Target, a DUF4240 domain-containing protein from Lentzea: MLSALHRGHKPEDLPLLRFLAEQEALCRGNSQGLGEQAALAGFLLAEHRRPEDVWRHFAIKRANFDTGCAYDVEHLLAAGVAATVDHVRASDHPDRDEVLELLDLSLDEDDLEDWFEHRREWFGA

Starting minibinder, 73 residues: SPSFRFYVVLGGYRLPVVLKTLEQNKKALKELQEIYKKGDFSDVSFYLPDTGEYVSFSEFLEVLEERIKELEN

In silico complex, binder last:
Amino acid sequence: MLSALHRGHKPEDLPLLRFLAEQEALCRGNSQGLGEQAALAGFLLAEHRRPEDVWRHFAIKRANFDTGCAYDVEHLLAAGVAATVDHVRASDHPDRDEVLELLDLSLDEDDLEDWFEHRREWFGA
Amino acid sequence: SPSFRFYVVLGGYRLPVVLKTLEQNKKALKELQEIYKKGDFSDVSFYLPDTGEYVSFSEFLEVLEERIKELEN
């Protein structure tokens, strides 16, 4: 039940969670939908709060129409609103400008932490 | 040839993966081997829907190695 959320905070899991997120993005690019089990992998990765994972989250979000709608932008902001935007601005990633436009939001750091709390409750229920 | 479908089982949740090409299978094996070397994954299993079996991480690496051999022949 809640073992996945507990497990997801282990630092050694980060490479496995990155692997799963990359596979999810690839899977959704060839199909439609976003299953709740697959969405958990993205959220567990977000819980590690690493700014460089913005690109993995974006790959999931852009994978198809359903993920564009259902995969919340807060995944991309997981490292913090300011920290993520600073990372993207400093990047030479080909999607830099597109992600900066996507992140041009009125969402603040308190809104982001509220989102994390509600998502934990969602996967914990 | 048909896709290889499996799930990484973490905390009672099945997290899906689909590998379609020989290259995808080889890349996944290499990445999962490196992941396995660098952590304790004794509480992670893999579900194989084709057989209905749950296998350990190390057993799954063997399954994937055999899958790759089949795809190469």
């Amino acid at each position: 039940m809640l073992s996945a959320l507990h497990r997801g905070h282990k630092p050694e899991d980060l490479p496995l969670l990155r692997f799963l997120a990359e596979q999810e993005a690839l899977c959704r690019g060839n199909s439609q939908g976003l299953g709740e089990q697959a969405a958990l992998a993205g959220f567990l990765l977000a819980e590690h709060r690493r700014p460089e994972d913005v690109w993995r989250h974006f790959a999931i979000k852009r994978a198809n129409f359903d993920t564009g709608c259902a995969y919340d932008v807060e995944h991309l902001l997981a490292a913090g609103v300011a920290a993520t935007v600073d990372h993207v601005r400093a990047s030479d990633h080909p999607d830099r400008d597109e992600v900066l436009e996507l992140l041009d939001l009125s969402l603040d750091e308190d809104d982001l932490e509220d989102w994390f709390e509600h998502r934990r409750e969602w996967f914990g229920a | 040839s048909p896709s290889f479908r499996f799930y990484v089982v973490l905390g009672g949740y099945r997290l899906p993966v689909v590998l379609k090409t020989l290259e995808q299978n080889k890349k996944a094996l290499k990445e999962l081997q490196e992941i396995y070397k660098k952590g304790d994954f004794s509480d992670v299993s893999f579900y194989l829907p084709d057989t209905g079996e749950y296998v350990s991480f190390s057993e799954f690496l063997e399954v994937l190695e055999e899958r790759i051999k089949e795809l190469e022949n």

The site is largely helical, with the target's nonpolar Leu16, Phe19, Leu20 and Leu40 among polar neighbours such as Arg7, Gln23 and Gln37. The binder meets it with two strands, a helix and a loop. All structures and outcomes here are computed by a predictive model, so real binding may differ. Mutated residues always belong to the binder.

## Variant 1

Strand residues Tyr13 and Leu15 touch target Leu40, with Tyr13 also hydrogen-bonding to the target's Phe123 backbone. Val17 meets target Gln23, and Leu32 target Phe19. What follows from Y13P, L15G, V17L and L32I?

Prediction: The ranking is about the same, and the starting design stays. The binder shifts: Pro13 and Gly15 lose contact, while Leu17 and Ile32 touch target Phe19. New interactions, including a salt bridge from binder Arg5 to target Asp13, may compensate.

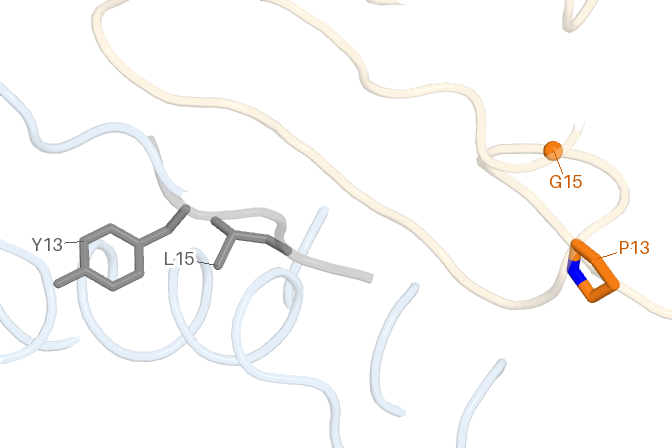
Y13P and L15G, with old side chains gray and new ones orange; target residues, otherwise blue, are too distant to appear. The close-ups each come from a single predicted structure, whose polar contacts are dashed; the description keeps to bonds found in a majority of the models.

## Variant 2

On the binder's first helix, Gln24 touches target Leu26 and Leu32 touches target Phe19. What do Q24I and L32M do?

Prediction: Modelled binding hardly changes, and neither is kept. Ile24 only grazes target Gln23. Met32 still meets target Phe19, suggesting that a flexible nonpolar chain can stand in for leucine.

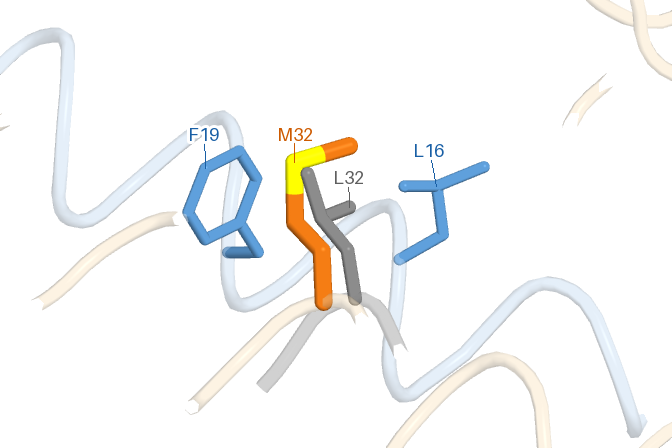
L32M with target Leu16 and Phe19.

## Variant 3

Val8, on the first strand, lies against target Leu16 and Leu20, and Leu15 against target Leu20 and Leu40. How do V8A and L15P fare?

Prediction: The variant ranks about level and is set aside. Both new residues retain only target Leu20. A new backbone hydrogen bond between binder Arg14 and target Gln37 may offset the lost packing.

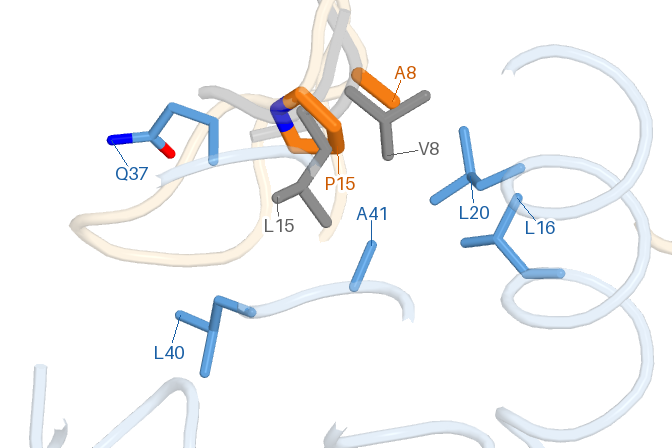
V8A and L15P with target Leu16, Leu20, Gln37 and Leu40.

## Variant 4

Tyr13 contacts target Ala4, Gln37, Leu40 and the Phe123 backbone, while loop residue Gly39 has no steady partner. What about Y13F with G39S?

Prediction: The modelled interface improves, and this becomes the working design. Phe13 keeps target Ala4 and Leu40 without the hydrogen bond, and Ser39 brushes target Glu12. The ring may be easier to bury without its hydroxyl, or serine may steady the loop; the effects cannot be separated.

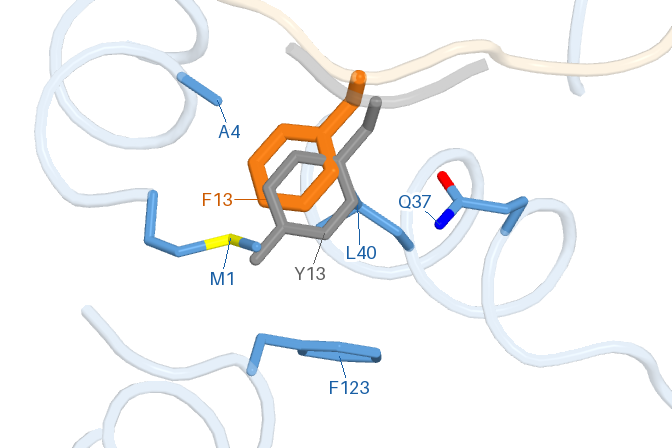
Y13F with target Ala4, Gln37, Leu40 and Phe123.

## Variant 5

Strand residue Leu10 touches target Arg7 and Leu17, and loop residue Asp43 forms a salt bridge with that arginine. Do L10V and D43L matter?

Prediction: Expected affinity holds steady, and neither is adopted. Val10 and Leu43 merely skim target Asp13 and Lys10, respectively. The salt bridge may be worth little, as is common for charges exposed to water.

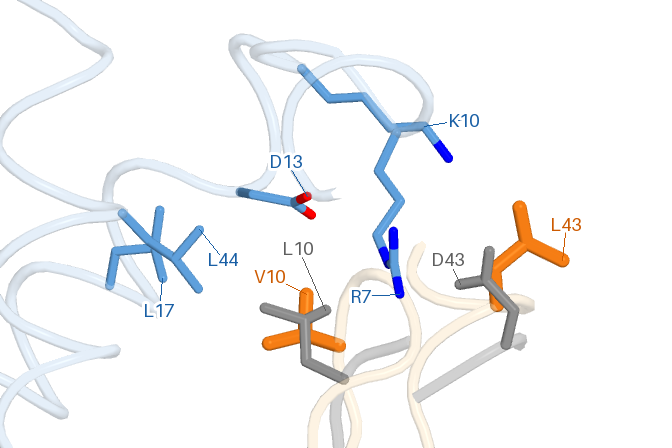
L10V and D43L with target Arg7, Lys10, Asp13 and Leu17.

## Variant 6

Strand residue Pro16 rests on target Gln37 and Ala38, and helix residue Ala28 on target Phe19. What happens with P16N and A28L?

Prediction: Computed affinity falls sharply, and the pair is dropped. No reliable bound arrangement emerges, so contacts cannot explain the loss. Leucine may crowd target Phe19 where alanine's methyl group fits.

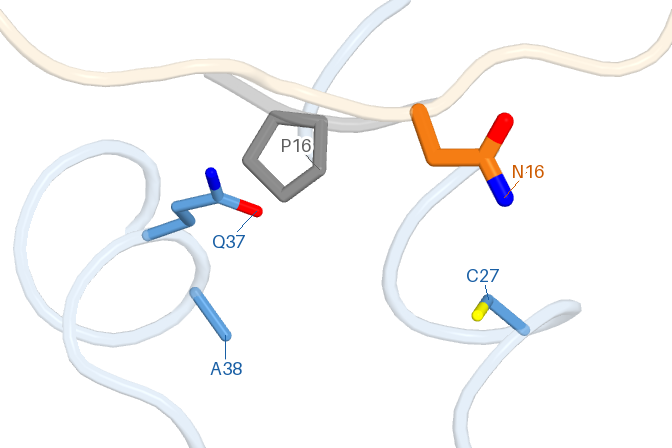
P16N with target Cys27, Gln37 and Ala38.

## Variant 7

Phe13 lies against target Ala4 and Leu40, and Ala28 against target Phe19. What is expected of F13Q and A28F?

Prediction: The variant ranks far worse and is discarded. Its placement is uncertain. Making position 13 polar could cost nonpolar packing, while a ring at 28 could obstruct the helix's approach.

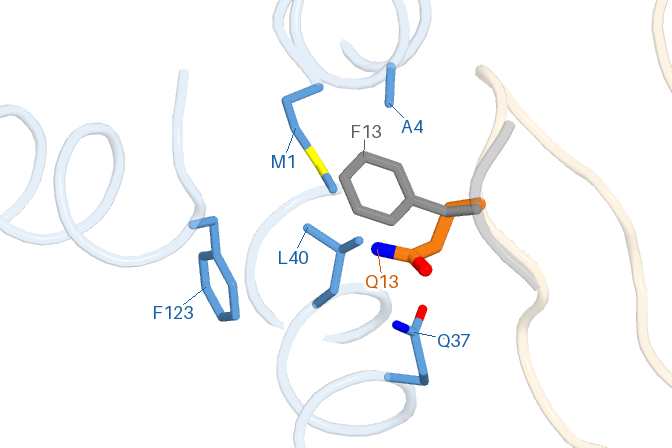
F13Q with target Ala4, Leu40 and Phe123.

## Variant 8

Strand residue Arg14 grazes target Gln37, and terminal Asn73 makes no lasting contact. How does the design respond to R14S and N73Q?

Prediction: The pair is predicted to strengthen binding and joins the working design. Ser14 makes a backbone hydrogen bond to target Gln37, which binder Leu15 now touches in place of target Leu40. Gln73 remains free, so a better-seated strand is the likelier cause, though R14S is not tested alone.

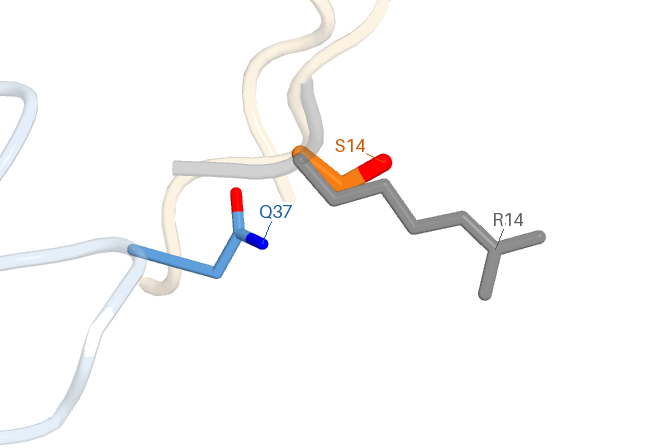
R14S with target Gln37.

## Variant 9

Phe13 touches target Met1, Ala4, Gln37 and Leu40; Gln24, target Leu26; Leu32, target Phe19; and loop residue Phe41, target Glu12 and Leu16. Where do F13L, Q24L, L32Y and F41N lead?

Prediction: The modelled interface deteriorates greatly, and none is kept. The binder cannot be placed with confidence. Losing two aromatic contacts is a plausible cause, but no single mutation can be blamed.

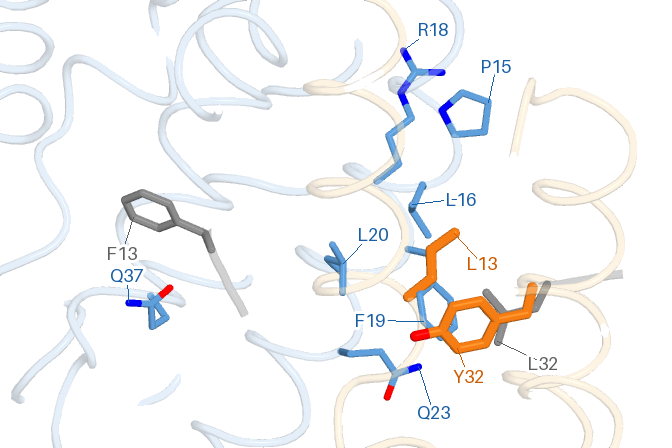
F13L and L32Y with target Leu16, Phe19, Leu20 and Gln37.

## Variant 10

Pro16 now only brushes target Gln37, Asp43 pairs with target Arg7 and Lys10, and helix residues Leu22 and Lys38 lack steady partners. What do P16E, L22K, K38E and D43S bring?

Prediction: Predicted affinity rises, and all four enter the working design. Glu16 makes a backbone hydrogen bond to target Gln37, and Ser43 hydrogen-bonds to target Lys10. Lys22 and Glu38 stay free, while binder Leu10, Phe13 and Leu15 gain target Leu17, Leu44 and Leu40, respectively. Replacing proline frees a backbone NH and may help the strand settle, though the credit cannot be divided.

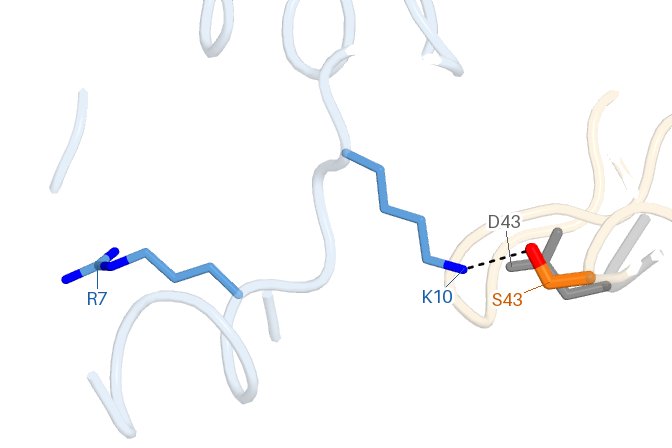
D43S with target Arg7 and Lys10.

## Variant 11

Phe13 now sits against target Leu40, Leu44 and Phe123, and helix residue Ile35 against target Pro15, Leu16 and Phe19. How do F13Y and I35F compare?

Prediction: The ranking is essentially unchanged, and the working design stays. Both positions keep their partners, and Tyr13 regains its bond to the target's Phe123 backbone. That bond may only repay the cost of taking the hydroxyl out of water.

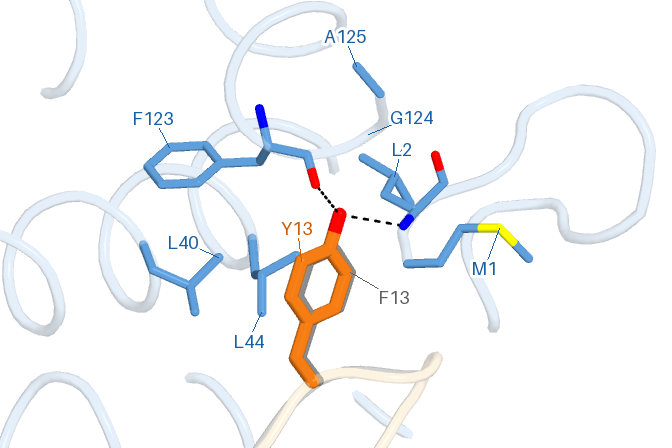
F13Y with target Leu40, Leu44 and Phe123.

## Variant 12

Val8 contacts target Leu16 and Leu20, while strand residue Leu19 skims target Gln23. What results from V8L and L19Q?

Prediction: They are predicted to weaken binding greatly and are dropped. The binder sits differently, with Leu8 off the target and Gln19 against target Asn30. Since alanine at 8 is tolerated in variant 3, leucine may be too large, although L19Q could also be responsible.

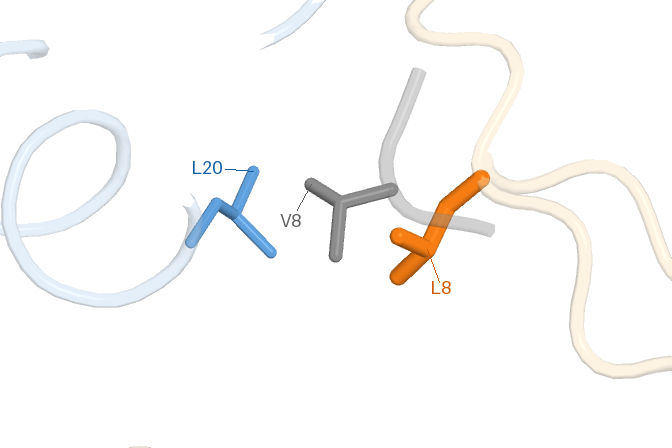
V8L with target Leu20.

## Variant 13

Leu10 touches target Leu16 and Leu17, and Leu15 nestles among target Leu20, Gln37, Leu40, Ala41 and Leu44. What is the effect of L10Y and L15S?

Prediction: The variant ranks worse and is not kept. Tyr10 meets target Arg7 and Leu17, while Ser15 retains only target Leu20. Small, polar serine probably leaves this patch poorly covered. Variants 1 and 3 tolerate losing Leu15, perhaps because it has fewer partners at that stage.

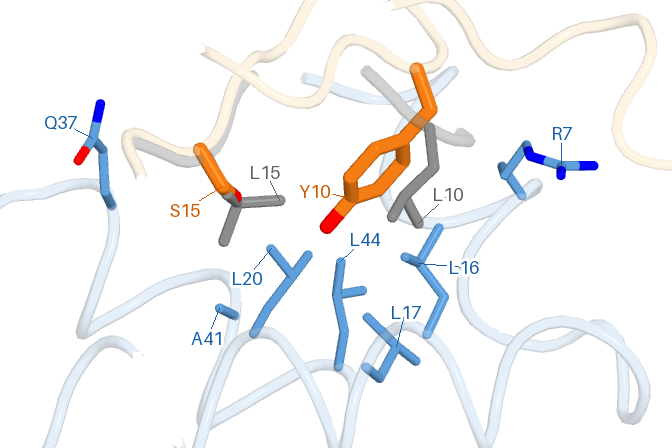
L10Y and L15S with target Arg7, Leu17, Leu20 and Leu44.

## Variant 14

Ala28 touches target Phe19, and Ser43 hydrogen-bonds to target Lys10. What changes with A28S and S43F?

Prediction: Predicted affinity falls steeply, so both are discarded. Ser28 still meets target Phe19, and Phe43 trades the hydrogen bond for contact with target Arg7. These modest changes do not fully explain the drop, though a hydroxyl may be costly to bury at 28.

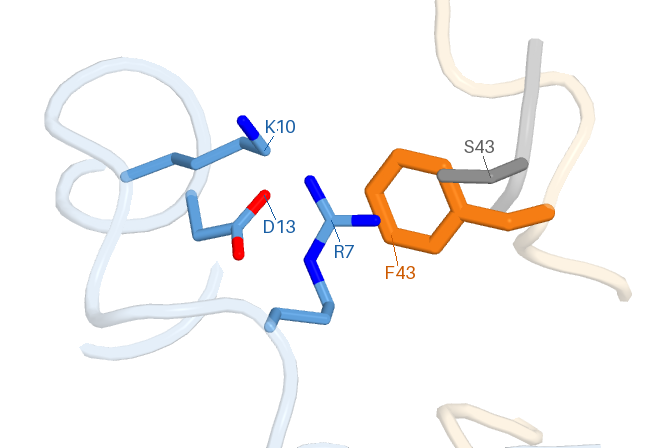
S43F with target Arg7, Lys10 and Asp13.

## Variant 15

Phe13 contacts target Leu40, Leu44 and Phe123, whereas loop residue Asp50 has no steady partner. How do F13G and D50E rank?

Prediction: They rank worse, and the working design stands. Neither new residue holds a target contact. The missing ring is the likely cause; its loss in variant 1 comes with a shift and other contacts that may compensate.

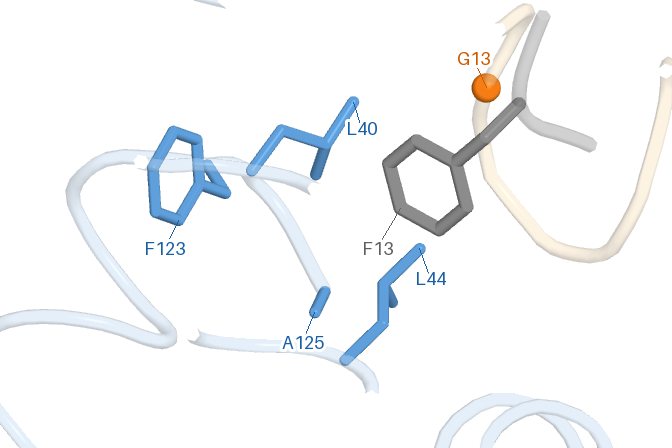
F13G with target Leu40, Leu44 and Phe123.

## Variant 16

Leu15 covers the patch around target Leu20 and Leu40. Ala28, Glu31 and Ile35 all touch target Phe19, with Glu31 near the like-charged target Glu22. What comes of L15K, A28I, E31R and I35V?

Prediction: The modelled interface deteriorates severely, and all are dropped. The binder shifts, with Lys15 and Arg31 forming salt bridges to target Glu24 and Glu22, respectively. Ile28 keeps target Phe19, Val35 loses it, and Lys15 abandons most of leucine's partners. The charge pairs apparently cannot make up for disturbed nonpolar packing.

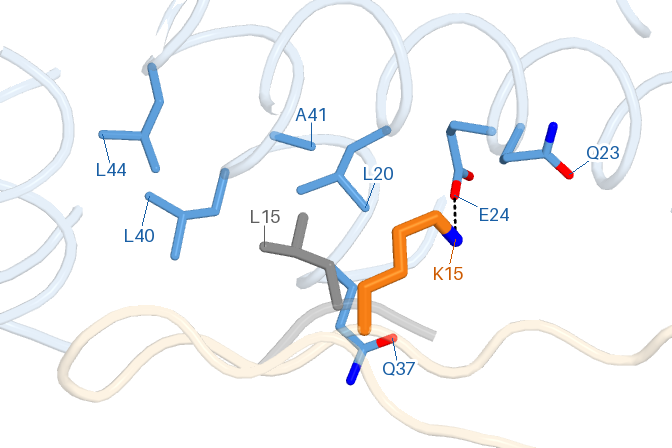
L15K with target Leu20, Glu24, Leu40 and Leu44.

## Variant 17

Ala28 and Ile35 share target Phe19, and Ile35 also reaches target Pro15 and Leu16. What do A28Q and I35V produce?

Prediction: Binding is predicted to weaken greatly, and neither is retained. There is no dependable structure to interpret. Another replacement of Ala28 accompanies a large loss, suggesting a tight fit there, but shortening Ile35 may contribute.

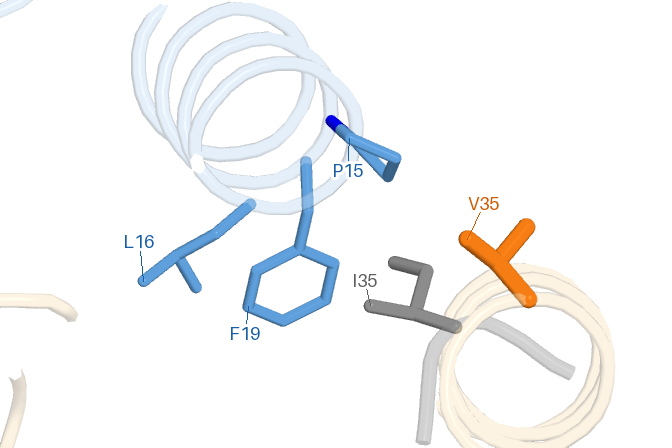
I35V with target Pro15, Leu16 and Phe19.

## Variant 18

Leu15 spans the patch from target Leu20 to Leu44, Val17 meets target Gln23, Glu31 touches target Phe19, and Ser39 grazes target Glu12. How do L15F, V17T, E31W and S39Q fare?

Prediction: Predicted affinity falls, and the set is left behind. Thr17 keeps its partner, Trp31 spreads over target Arg18, Phe19 and Glu22, and Gln39 rests on target Glu12. However, Phe15 loses target Gln37 and Leu44, so a flat ring may fit less well than branched leucine.

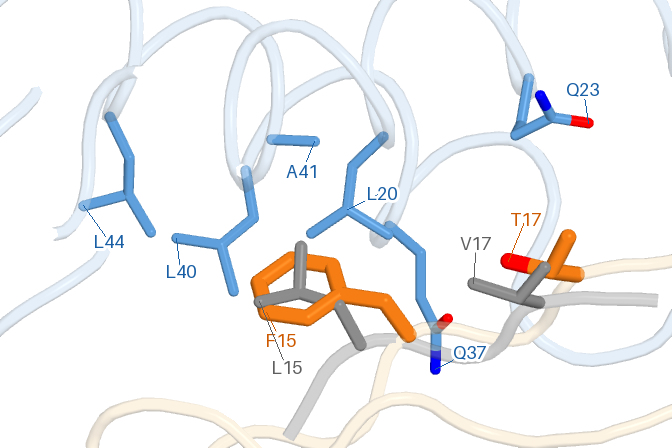
L15F and V17T with target Leu20, Gln23, Leu40 and Leu44.

## Variant 19

Glu16 bonds to target Gln37, Leu19 skims target Gln23, and Glu31 and Leu32 touch target Phe19. What follows from E16L, L19F, E31D and L32I?

Prediction: The variant ranks far worse and is not adopted. Leu16 preserves the backbone bond, and the other three new residues all touch target Phe19. Binder Phe57 loses target Leu16, but that also happens without penalty in variant 11, so the contacts leave the result unexplained.

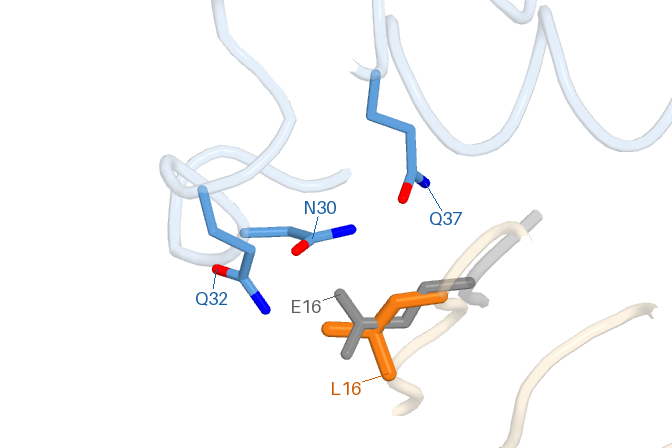
E16L with target Asn30, Gln32 and Gln37.

## What the target wants

The best design is variant 10, which carries Y13F, R14S, P16E, L22K, K38E, G39S, D43S and N73Q. It ranks far better than the start, with a confidently predicted interface.

Final sequence: SPSFRFYVVLGGFSLEVVLKTKEQNKKALKELQEIYKESDFSSVSFYLPDTGEYVSFSEFLEVLEERIKELEQ

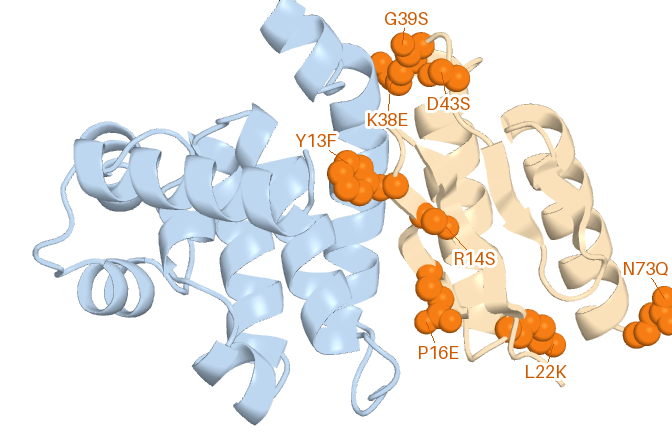
The final complex, with the target pale blue, the binder pale orange and side chains that differ from the start as orange spheres.

The predictions favor closely fitted nonpolar side chains. On the binder's strands, that means an aromatic ring at 13 against target Leu40, Leu44 and Phe123, leucine at 15 between target Leu20 and Leu44, and a compact residue at 8. On its helix, Ala28, Leu32 and Ile35 gather around target Phe19, while binder Leu10, Phe41, Val44 and Phe57 cover target Leu16. The favored polar contacts are a backbone hydrogen bond from position 16 to target Gln37 and a hydrogen bond from Ser43 to target Lys10.

Because the mutations come in groups, the cautions are inferences. The predictions argue most consistently against replacing Ala28, since every variant that does so ranks far worse. Once the strands are seated, they also disfavor removing the ring at 13, enlarging Val8, or exchanging Leu15 for a polar, charged or aromatic residue, even when a salt bridge forms in return.